A phenylalanine on a loop, flanked by lysine and arginine, is the most distinctive residue of this site on the RNA 2',3'-cyclic phosphodiesterase of Dactylosporangium. The binder is a 69-residue minibinder with three helices and an acidic loop between the second and third. All structures and binding outcomes below are predictions, with no experimental measurement behind them.

Target sequence: MRLFIAAYLPEEAERHFAAMVGTLAVARPMPEGQSLRLVPAAQWHMTLAFIGDVEDERRDDAVEVLEALPQIVPRVRIRGGGRFGRGKFTTLVAKVDGDVAPLGDAVRKLLKKRKLPFDHRPLQPHVTIARPGDRLPGADLAADLEVLRAYEGPEWPVDDVRLMKSELGPRPTYEMLATTREPR

Starting binder: RPFEEAKKYMKKLFEQADSGEDVLDAVADFATEELGLGDDDDDDDDDENDKFFKRLEKFYEKLLKKRQR

Co-folded model of the target and the binder:
């Protein structure tokens, strides 16, 4: 199974971000059979740790990481944005501002303690918006980047940390296996 | 070996996907989210990231040619 640990946007931050995303050229309707690969709002997330492929028997070990996570609840906001990748792999992202590093470090420390794999590279806190590649005209891309650069969303506490299972592919699917947030 | 991982993943998707754009999008997501490639805050030359994605584009074109028998 393929696993990652991520924080998700609360409803107010999601609505505020969605209003901005709706103004972007990348969010325009495309002719049938074409897409700029706009990420659905329900899938917006900030990855804290990428685990990758593990044996299904390791699921419970990964759940225990969330259960053991200390109460580290940074306050963050979406502020600014930009581009990852180049050419056919161009990806539009929003940047997350706030002191996420202690939470990310705690997650990775627990993964290491339980001998689960994870990406060791420093976090670049972000939310992926779209994957237009080279299908968005350069003037539209530049205009969208200016809107992203100027964006500032509401602040929120990172109290909804999830263990996610992903199915990779052209239309990825996500399943929540565990969360730090108490059920209502 | 980020490039070898991306190539392996692209091959797998290429066998399953209905369009080449679906493959490119999924590999872009893999490269940026799982391999951590794509920081745009670097004041230095971005040649390493550009080189990585250029190699992936060439590999994608190879897969297309094989499929067109």
């Amino acid at each position: 199974m393929r696993l990652f640990i991520a924080a998700y946007l609360p409803e107010e931050a999601e609505r505020h971000f969605a209003a901005m995303v709706g103004t972007l050229a990348v969010a325009r309707p495309m002719p049938e059979g074409q897409s700029l690969r706009l990420v659905p709002a329900a899938q917006w997330h900030m990855t804290l740790a990428f685990i990758g492929d593990v044996e299904d028997e390791r699921r419970d070990d990964a759940v225990e990481v969330l259960e053991a996570l200390p109460q580290i609840v940074p306050r963050v906001r979406i502020r600014g944005g930009g581009r990852f990748g180049r050419g056919k792999f161009t990806t539009l992202v929003a940047k997350v501002d706030g002191d996420v590093a202690p939470l990310g470090d705690a997650v990775r420390k627990l993964l290491k303690k339980r001998k689960l794999p994870f990406d060791h590279r420093p976090l670049q806190p972000h939310v992926t918006i779209a994957r237009p590649g080279d299908r968005l005209p350069g003037a539209d891309l530049a205009a969208d980047l200016e809107v992203l650069r100027a964006y500032e969303g509401p602040e929120w506490p990172v109290d909804d940390v999830r263990l996610m299972k992903s199915e990779l592919g052209p239309r990825p699917t996500y399943e929540m296996l565990a969360t730090t947030r108490e059920p209502r | 070996r980020p490039f070898e991982e991306a190539k392996k993943y692209m091959k797998k998707l290429f066998e399953q996907a209905d369009s080449g754009e679906d493959v490119l999008d999924a590999v872009a997501d893999f490269a940026t989210e799982e391999l951590g490639l794509g920081d745009d805050d670097d004041d230095d030359d971005d040649d390493e990231n550009d080189k990585f994605f250029k190699r992936l584009e060439k590999f994608y074109e190879k897969l297309l040619k094989k499929r067109q028998r």

Initially, binder L24, V27, A28, F53 and L56 surround that phenylalanine, target F89, while acidic residues of helix 2 pair with target arginines. Each mutant is compared with the template, the best design up to that point.

## E21A/G38P

E21A/G38P is predicted to be damaging. In the template, binder E21 in helix 2 rests against target R135, and loop residue G38 grazes target F84 and Q124. The mutant cannot be placed reliably, so its contacts are unknown. Alanine removes a charge and proline restricts the backbone, and either could be responsible.

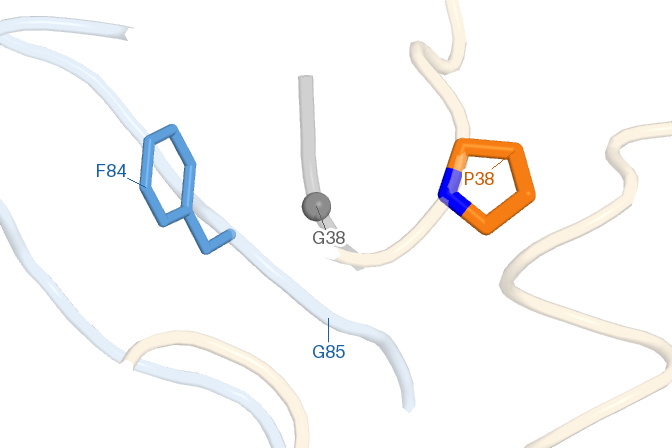
G38P near target F84 and G85, with the mutant overlaid on the template's pose, the old residue in gray, the new in orange and the target in blue. Each close-up shows one of several predicted models, with close polar atoms joined by dashes; the text counts only contacts that most of the models share.

## D29E/D50T

Computed binding goes up with D29E/D50T, which becomes the template. In helix 2, the longer E29 gives up a salt bridge to target R131 but stays against that residue and hydrogen-bonds to target Y174. In helix 3, T50 largely loses the aspartate's contact with target R86. Binder Y60 and E61 also engage target K88, so the gain cannot be assigned to one change.

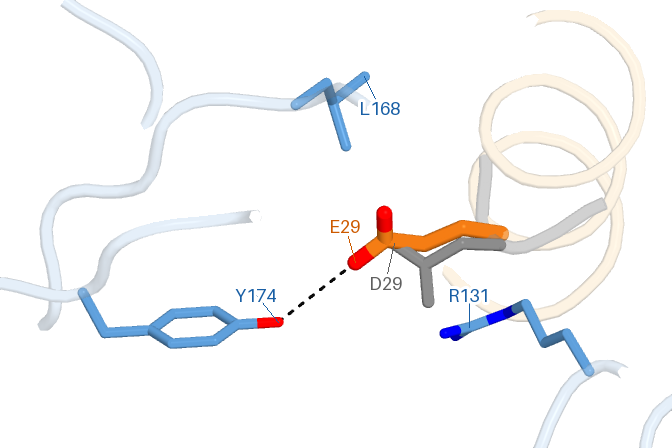
D29E with target R131, L168 and Y174.

## E21D

E21D leaves predicted affinity essentially unchanged. The shorter acid remains against target R135 and adds a salt bridge to it, while binder Y9 and Y60 lose packing against target L168 and K88. These shifts may cancel, and the template keeps E21.

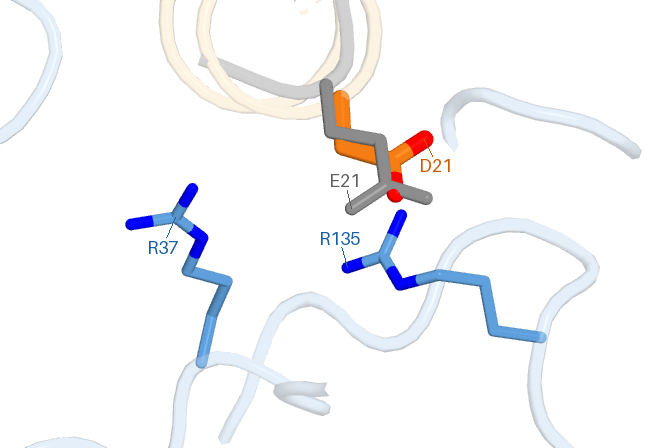
E21D with target R37 and R135.

## E21F/Y60N

The predicted effect of E21F/Y60N is strongly negative. Phenylalanine replaces the acid beside target R135, and asparagine replaces the helix 3 ring lying against target K88. No dependable model of the complex emerges, so lost charge complementarity and lost packing both remain possible explanations.

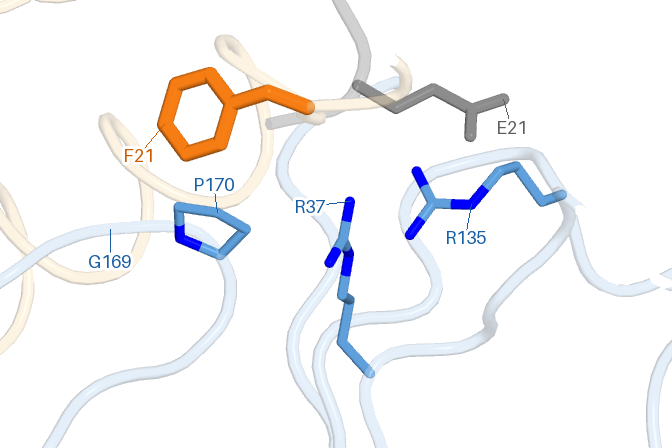
E21F overlaid on the template's pose, with target R37, R135, G169 and P170.

## A28T/E33K

With A28T/E33K, both in helix 2, the modelled interaction gets weaker. T28 touches target F89 as alanine did. Binder E33 hydrogen-bonds to target H126 and T128, whereas K33 loses both bonds and lies against target F50 and D119. Replacing a hydrogen-bond acceptor with a positive donor is the likelier cause, although it is not tested alone.

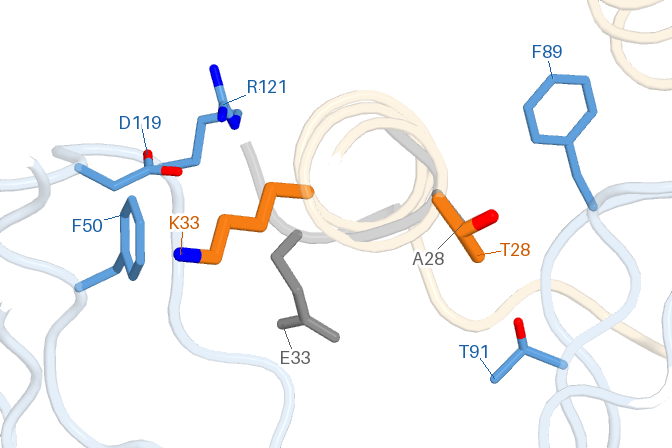
E33K and A28T with target F50, F89, T91, D119 and R121, the previous binder overlaid on the new pose.

## E29V/D41E

E29V/D41E is predicted to be tolerated, without displacing the template. Valine cannot hydrogen-bond to target Y174, but it retains the packing on target R131 and adds P172. In the loop, E41 turns a glancing contact with target K95 into a salt bridge. The bond to Y174 therefore seems dispensable, at least when other contacts replace it.

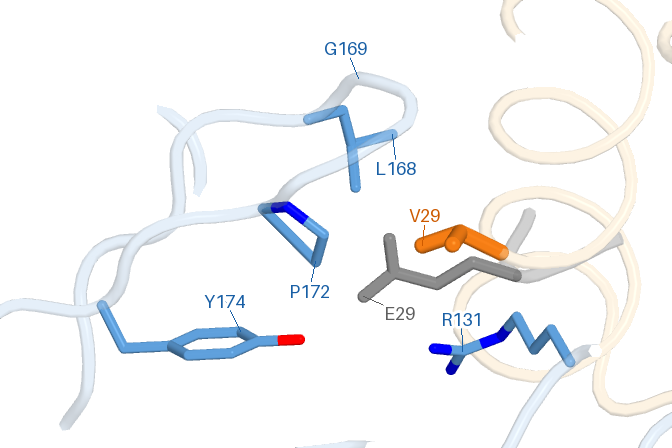
E29V with target R131, L168, G169, P172 and Y174.

## P2W/E57Y

Predicted affinity is much lower for P2W/E57Y. Binder P2, at the start of helix 1, has no persistent target contact, while E57 in helix 3 lies against target K88 and near the like-charged D134. Removing that acid might seem helpful, but the mutant has no trustworthy pose, and the contacts do not explain the loss.

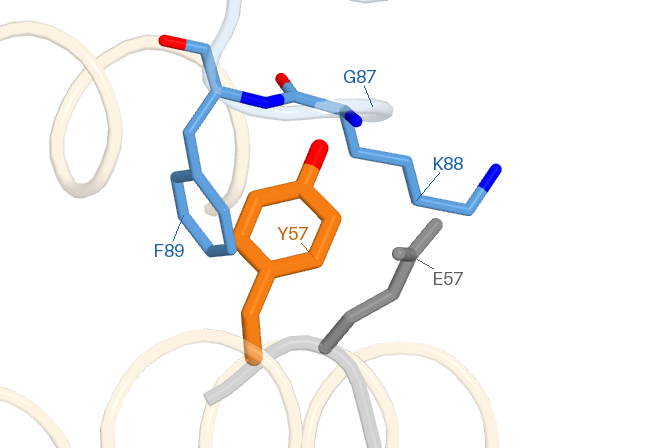
E57Y overlaid on the template's pose, with target G87, K88 and F89.

## V27L/Y60T

V27L/Y60T is predicted to be severely damaging. In the template, binder V27 in helix 2 touches target F89, and Y60 covers target K88. The mutant's position on the target is uncertain. Leucine may crowd F89, or the small threonine may leave K88 uncovered. Like Y60N, this loss of the ring comes with another change, so its own cost is unknown.

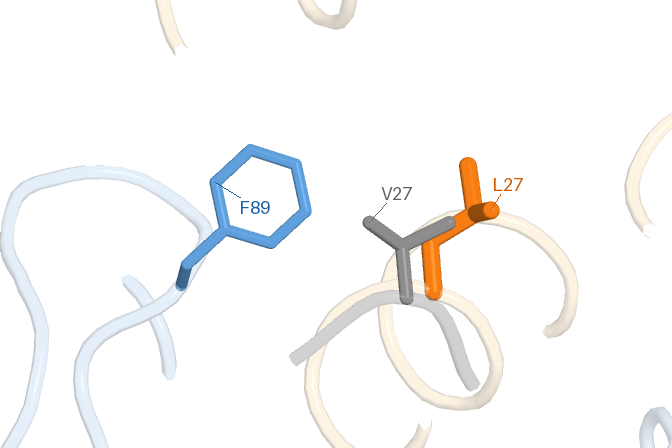
V27L beside target F89.

## L24V/D41R

Computed binding holds steady with L24V/D41R, and the template stays. V24 in helix 2 preserves leucine's contacts with target K88 and F89. R41 brings a positive charge near target K95 with no evident penalty, suggesting that this loop position is permissive.

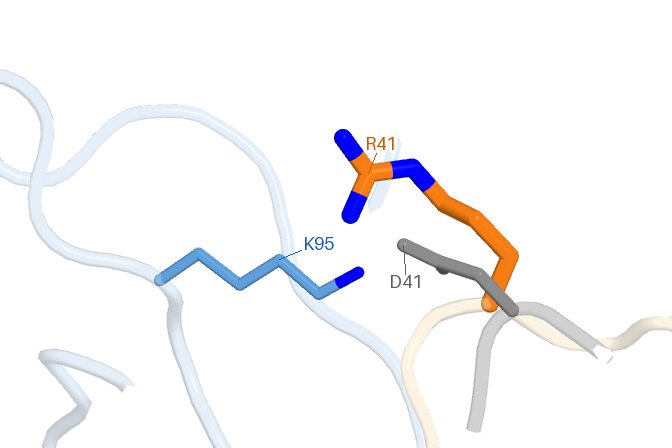
D41R near target K95.

## L24A

L24A is predicted to be advantageous and is carried forward. Alanine still touches target K88 and F89, while binder L13 gains contacts with target G169 and P170, and binder A17 with P170. A smaller side chain may let the binder settle closer to this second target loop. The modest trimming to valine, made alongside D41R, shows no such benefit.

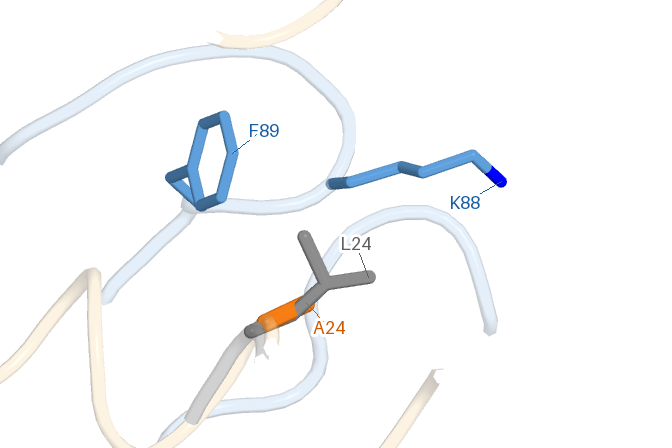
L24A with target K88 and F89.

## E34L/E61P

Computed binding goes down sharply with E34L/E61P. The template's E34, in helix 2, forms a salt bridge with target R2 and packs against F50, while its E61 pairs with target K88. Neither replacement can form a salt bridge, and proline may also distort helix 3. With no credible pose for the mutant, these causes cannot be separated.

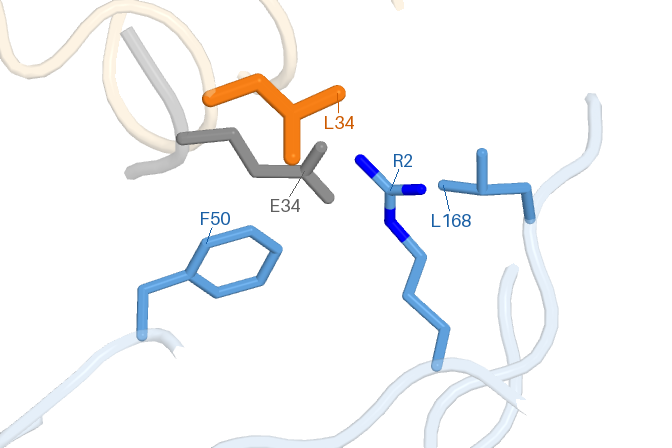
E34L overlaid on the template's pose, with target R2, F50 and L168.

## Y9T/L56V

The modelled interaction gets far weaker with Y9T/L56V. Binder Y9 in helix 1 packs against target L168 and hydrogen-bonds to the backbone of G169, whereas T9 only brushes L168. Binder L13 and A17 also lose their hold on target G169 and P170. V56 in helix 3 still meets target F89, which points to the missing tyrosine as the larger problem, without proving it.

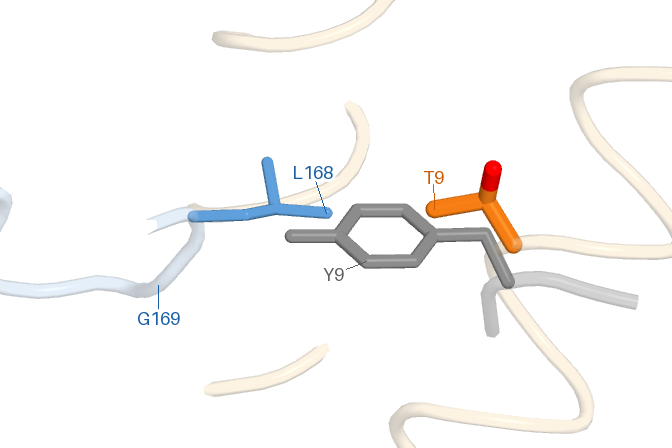
Y9T with target L168 and G169.

## Q16E

The predicted effect of Q16E is neutral, so glutamine is retained. Binder Q16 in helix 1 only skims target G169 and P170, and glutamate makes no lasting contact. A salt bridge between binder D22 and target R171 also disappears, apparently at little cost.

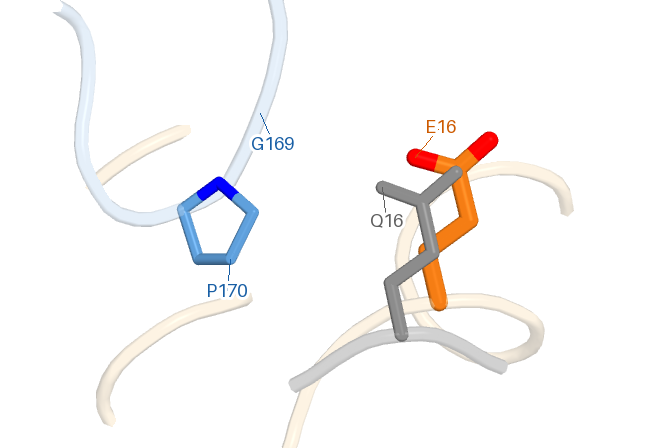
Q16E near target G169 and P170.

## G38R/D40T

Predicted affinity is much higher for G38R/D40T, the new template. Previously these two loop positions hardly engage the target. Now binder R38 packs against target F84 and makes a backbone-to-backbone hydrogen bond with G85, while binder T40 hydrogen-bonds to target R83 and the G85 backbone. Binder D39 and D42 join in, bonding to target Q124 and R83 respectively. The pair seems to anchor a loose loop along the target, although the share of each change is unknown.

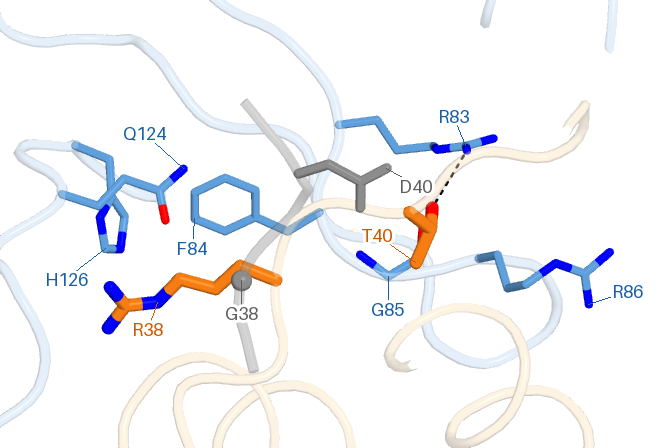
D40T and G38R with target R83, F84, G85, R86, Q124 and H126, the previous binder overlaid on the new pose.

## D22Q

D22Q makes no appreciable difference to computed binding and is not adopted. This helix 2 position trades a salt bridge with target R171 for packing against P170. As with Q16E, the bridge appears expendable.

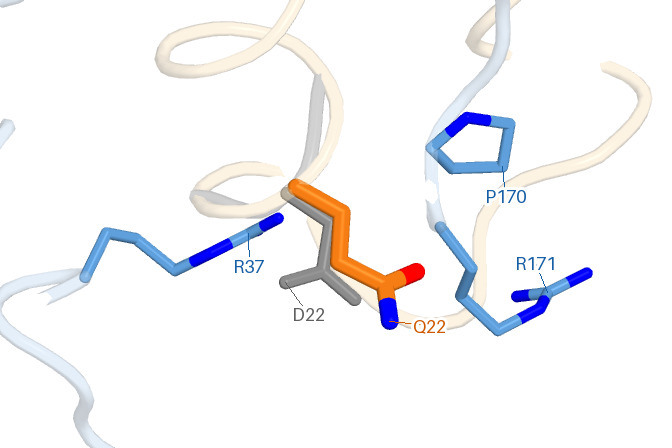
D22Q with target R37, P170 and R171.

## R1S/Y60F

R1S/Y60F is predicted to be tolerated, and the template is unchanged. The binder's first residue has no stable target contact in either form. F60 lies against target K88 and F89 just as tyrosine does, so the hydroxyl seems unnecessary. The ring may be what matters, given the poor predictions for the pairs containing Y60N and Y60T.

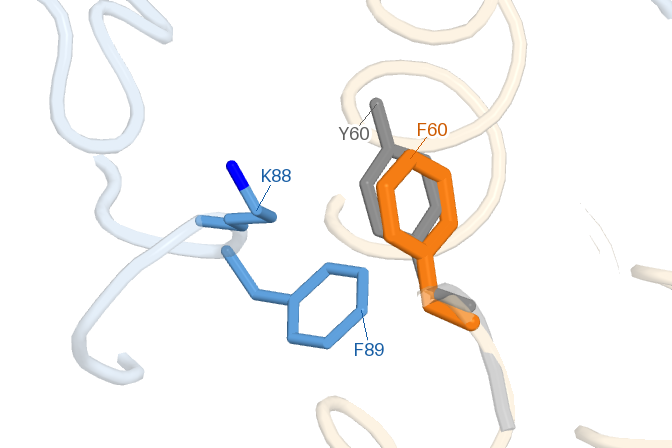
Y60F with target K88 and F89.

## What the target favors

The best design carries L24A/D29E/G38R/D40T/D50T. Its interface is modelled with confidence, and its predicted binding is far stronger than that of the starting binder.

Final binder: RPFEEAKKYMKKLFEQADSGEDVADAVAEFATEELGLRDTDDDDDDDENTKFFKRLEKFYEKLLKKRQR

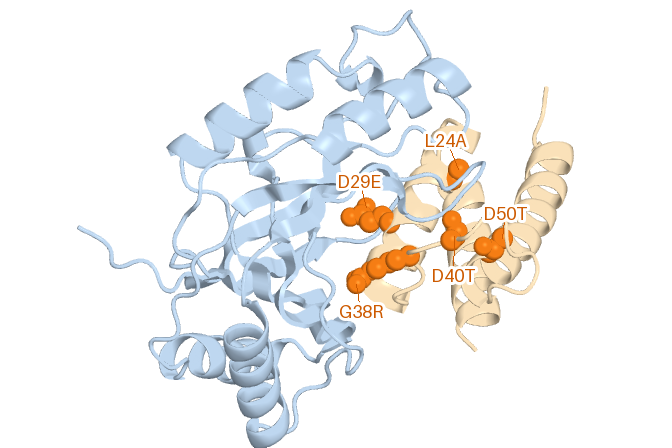
The final complex, with the target in pale blue, the binder in pale orange and side chains that differ from the start as orange spheres.

The predictions favor a nonpolar cradle for target F89, built from binder M10, A24, V27, A28, F53 and L56. Alanine is the preferred residue tried at binder position 24, and an aromatic ring at 60 covers target K88 and F89. On the target loop from L168 to P170, the models favor binder Y9, supported by L13 and A17.

Among polar contacts, they favor keeping binder E33 at target H126, E34 at target R2, and the acids at 25, 57 and 61 facing target arginines and K88. Binder R38 and T40 together give the largest predicted gain, by attaching the loop to target R83, F84 and G85. Binder positions 1, 16, 22, 29 and 41 accept the alternatives tried, and position 21 accepts either acid.

The predictions argue against shrinking binder Y9 or Y60, enlarging V27, removing or reversing the charges at 21, 33, 34 and 57, and placing proline at 38 or 61. Each of these warnings comes from a double mutant, so it is firmer for the pair than for either change alone.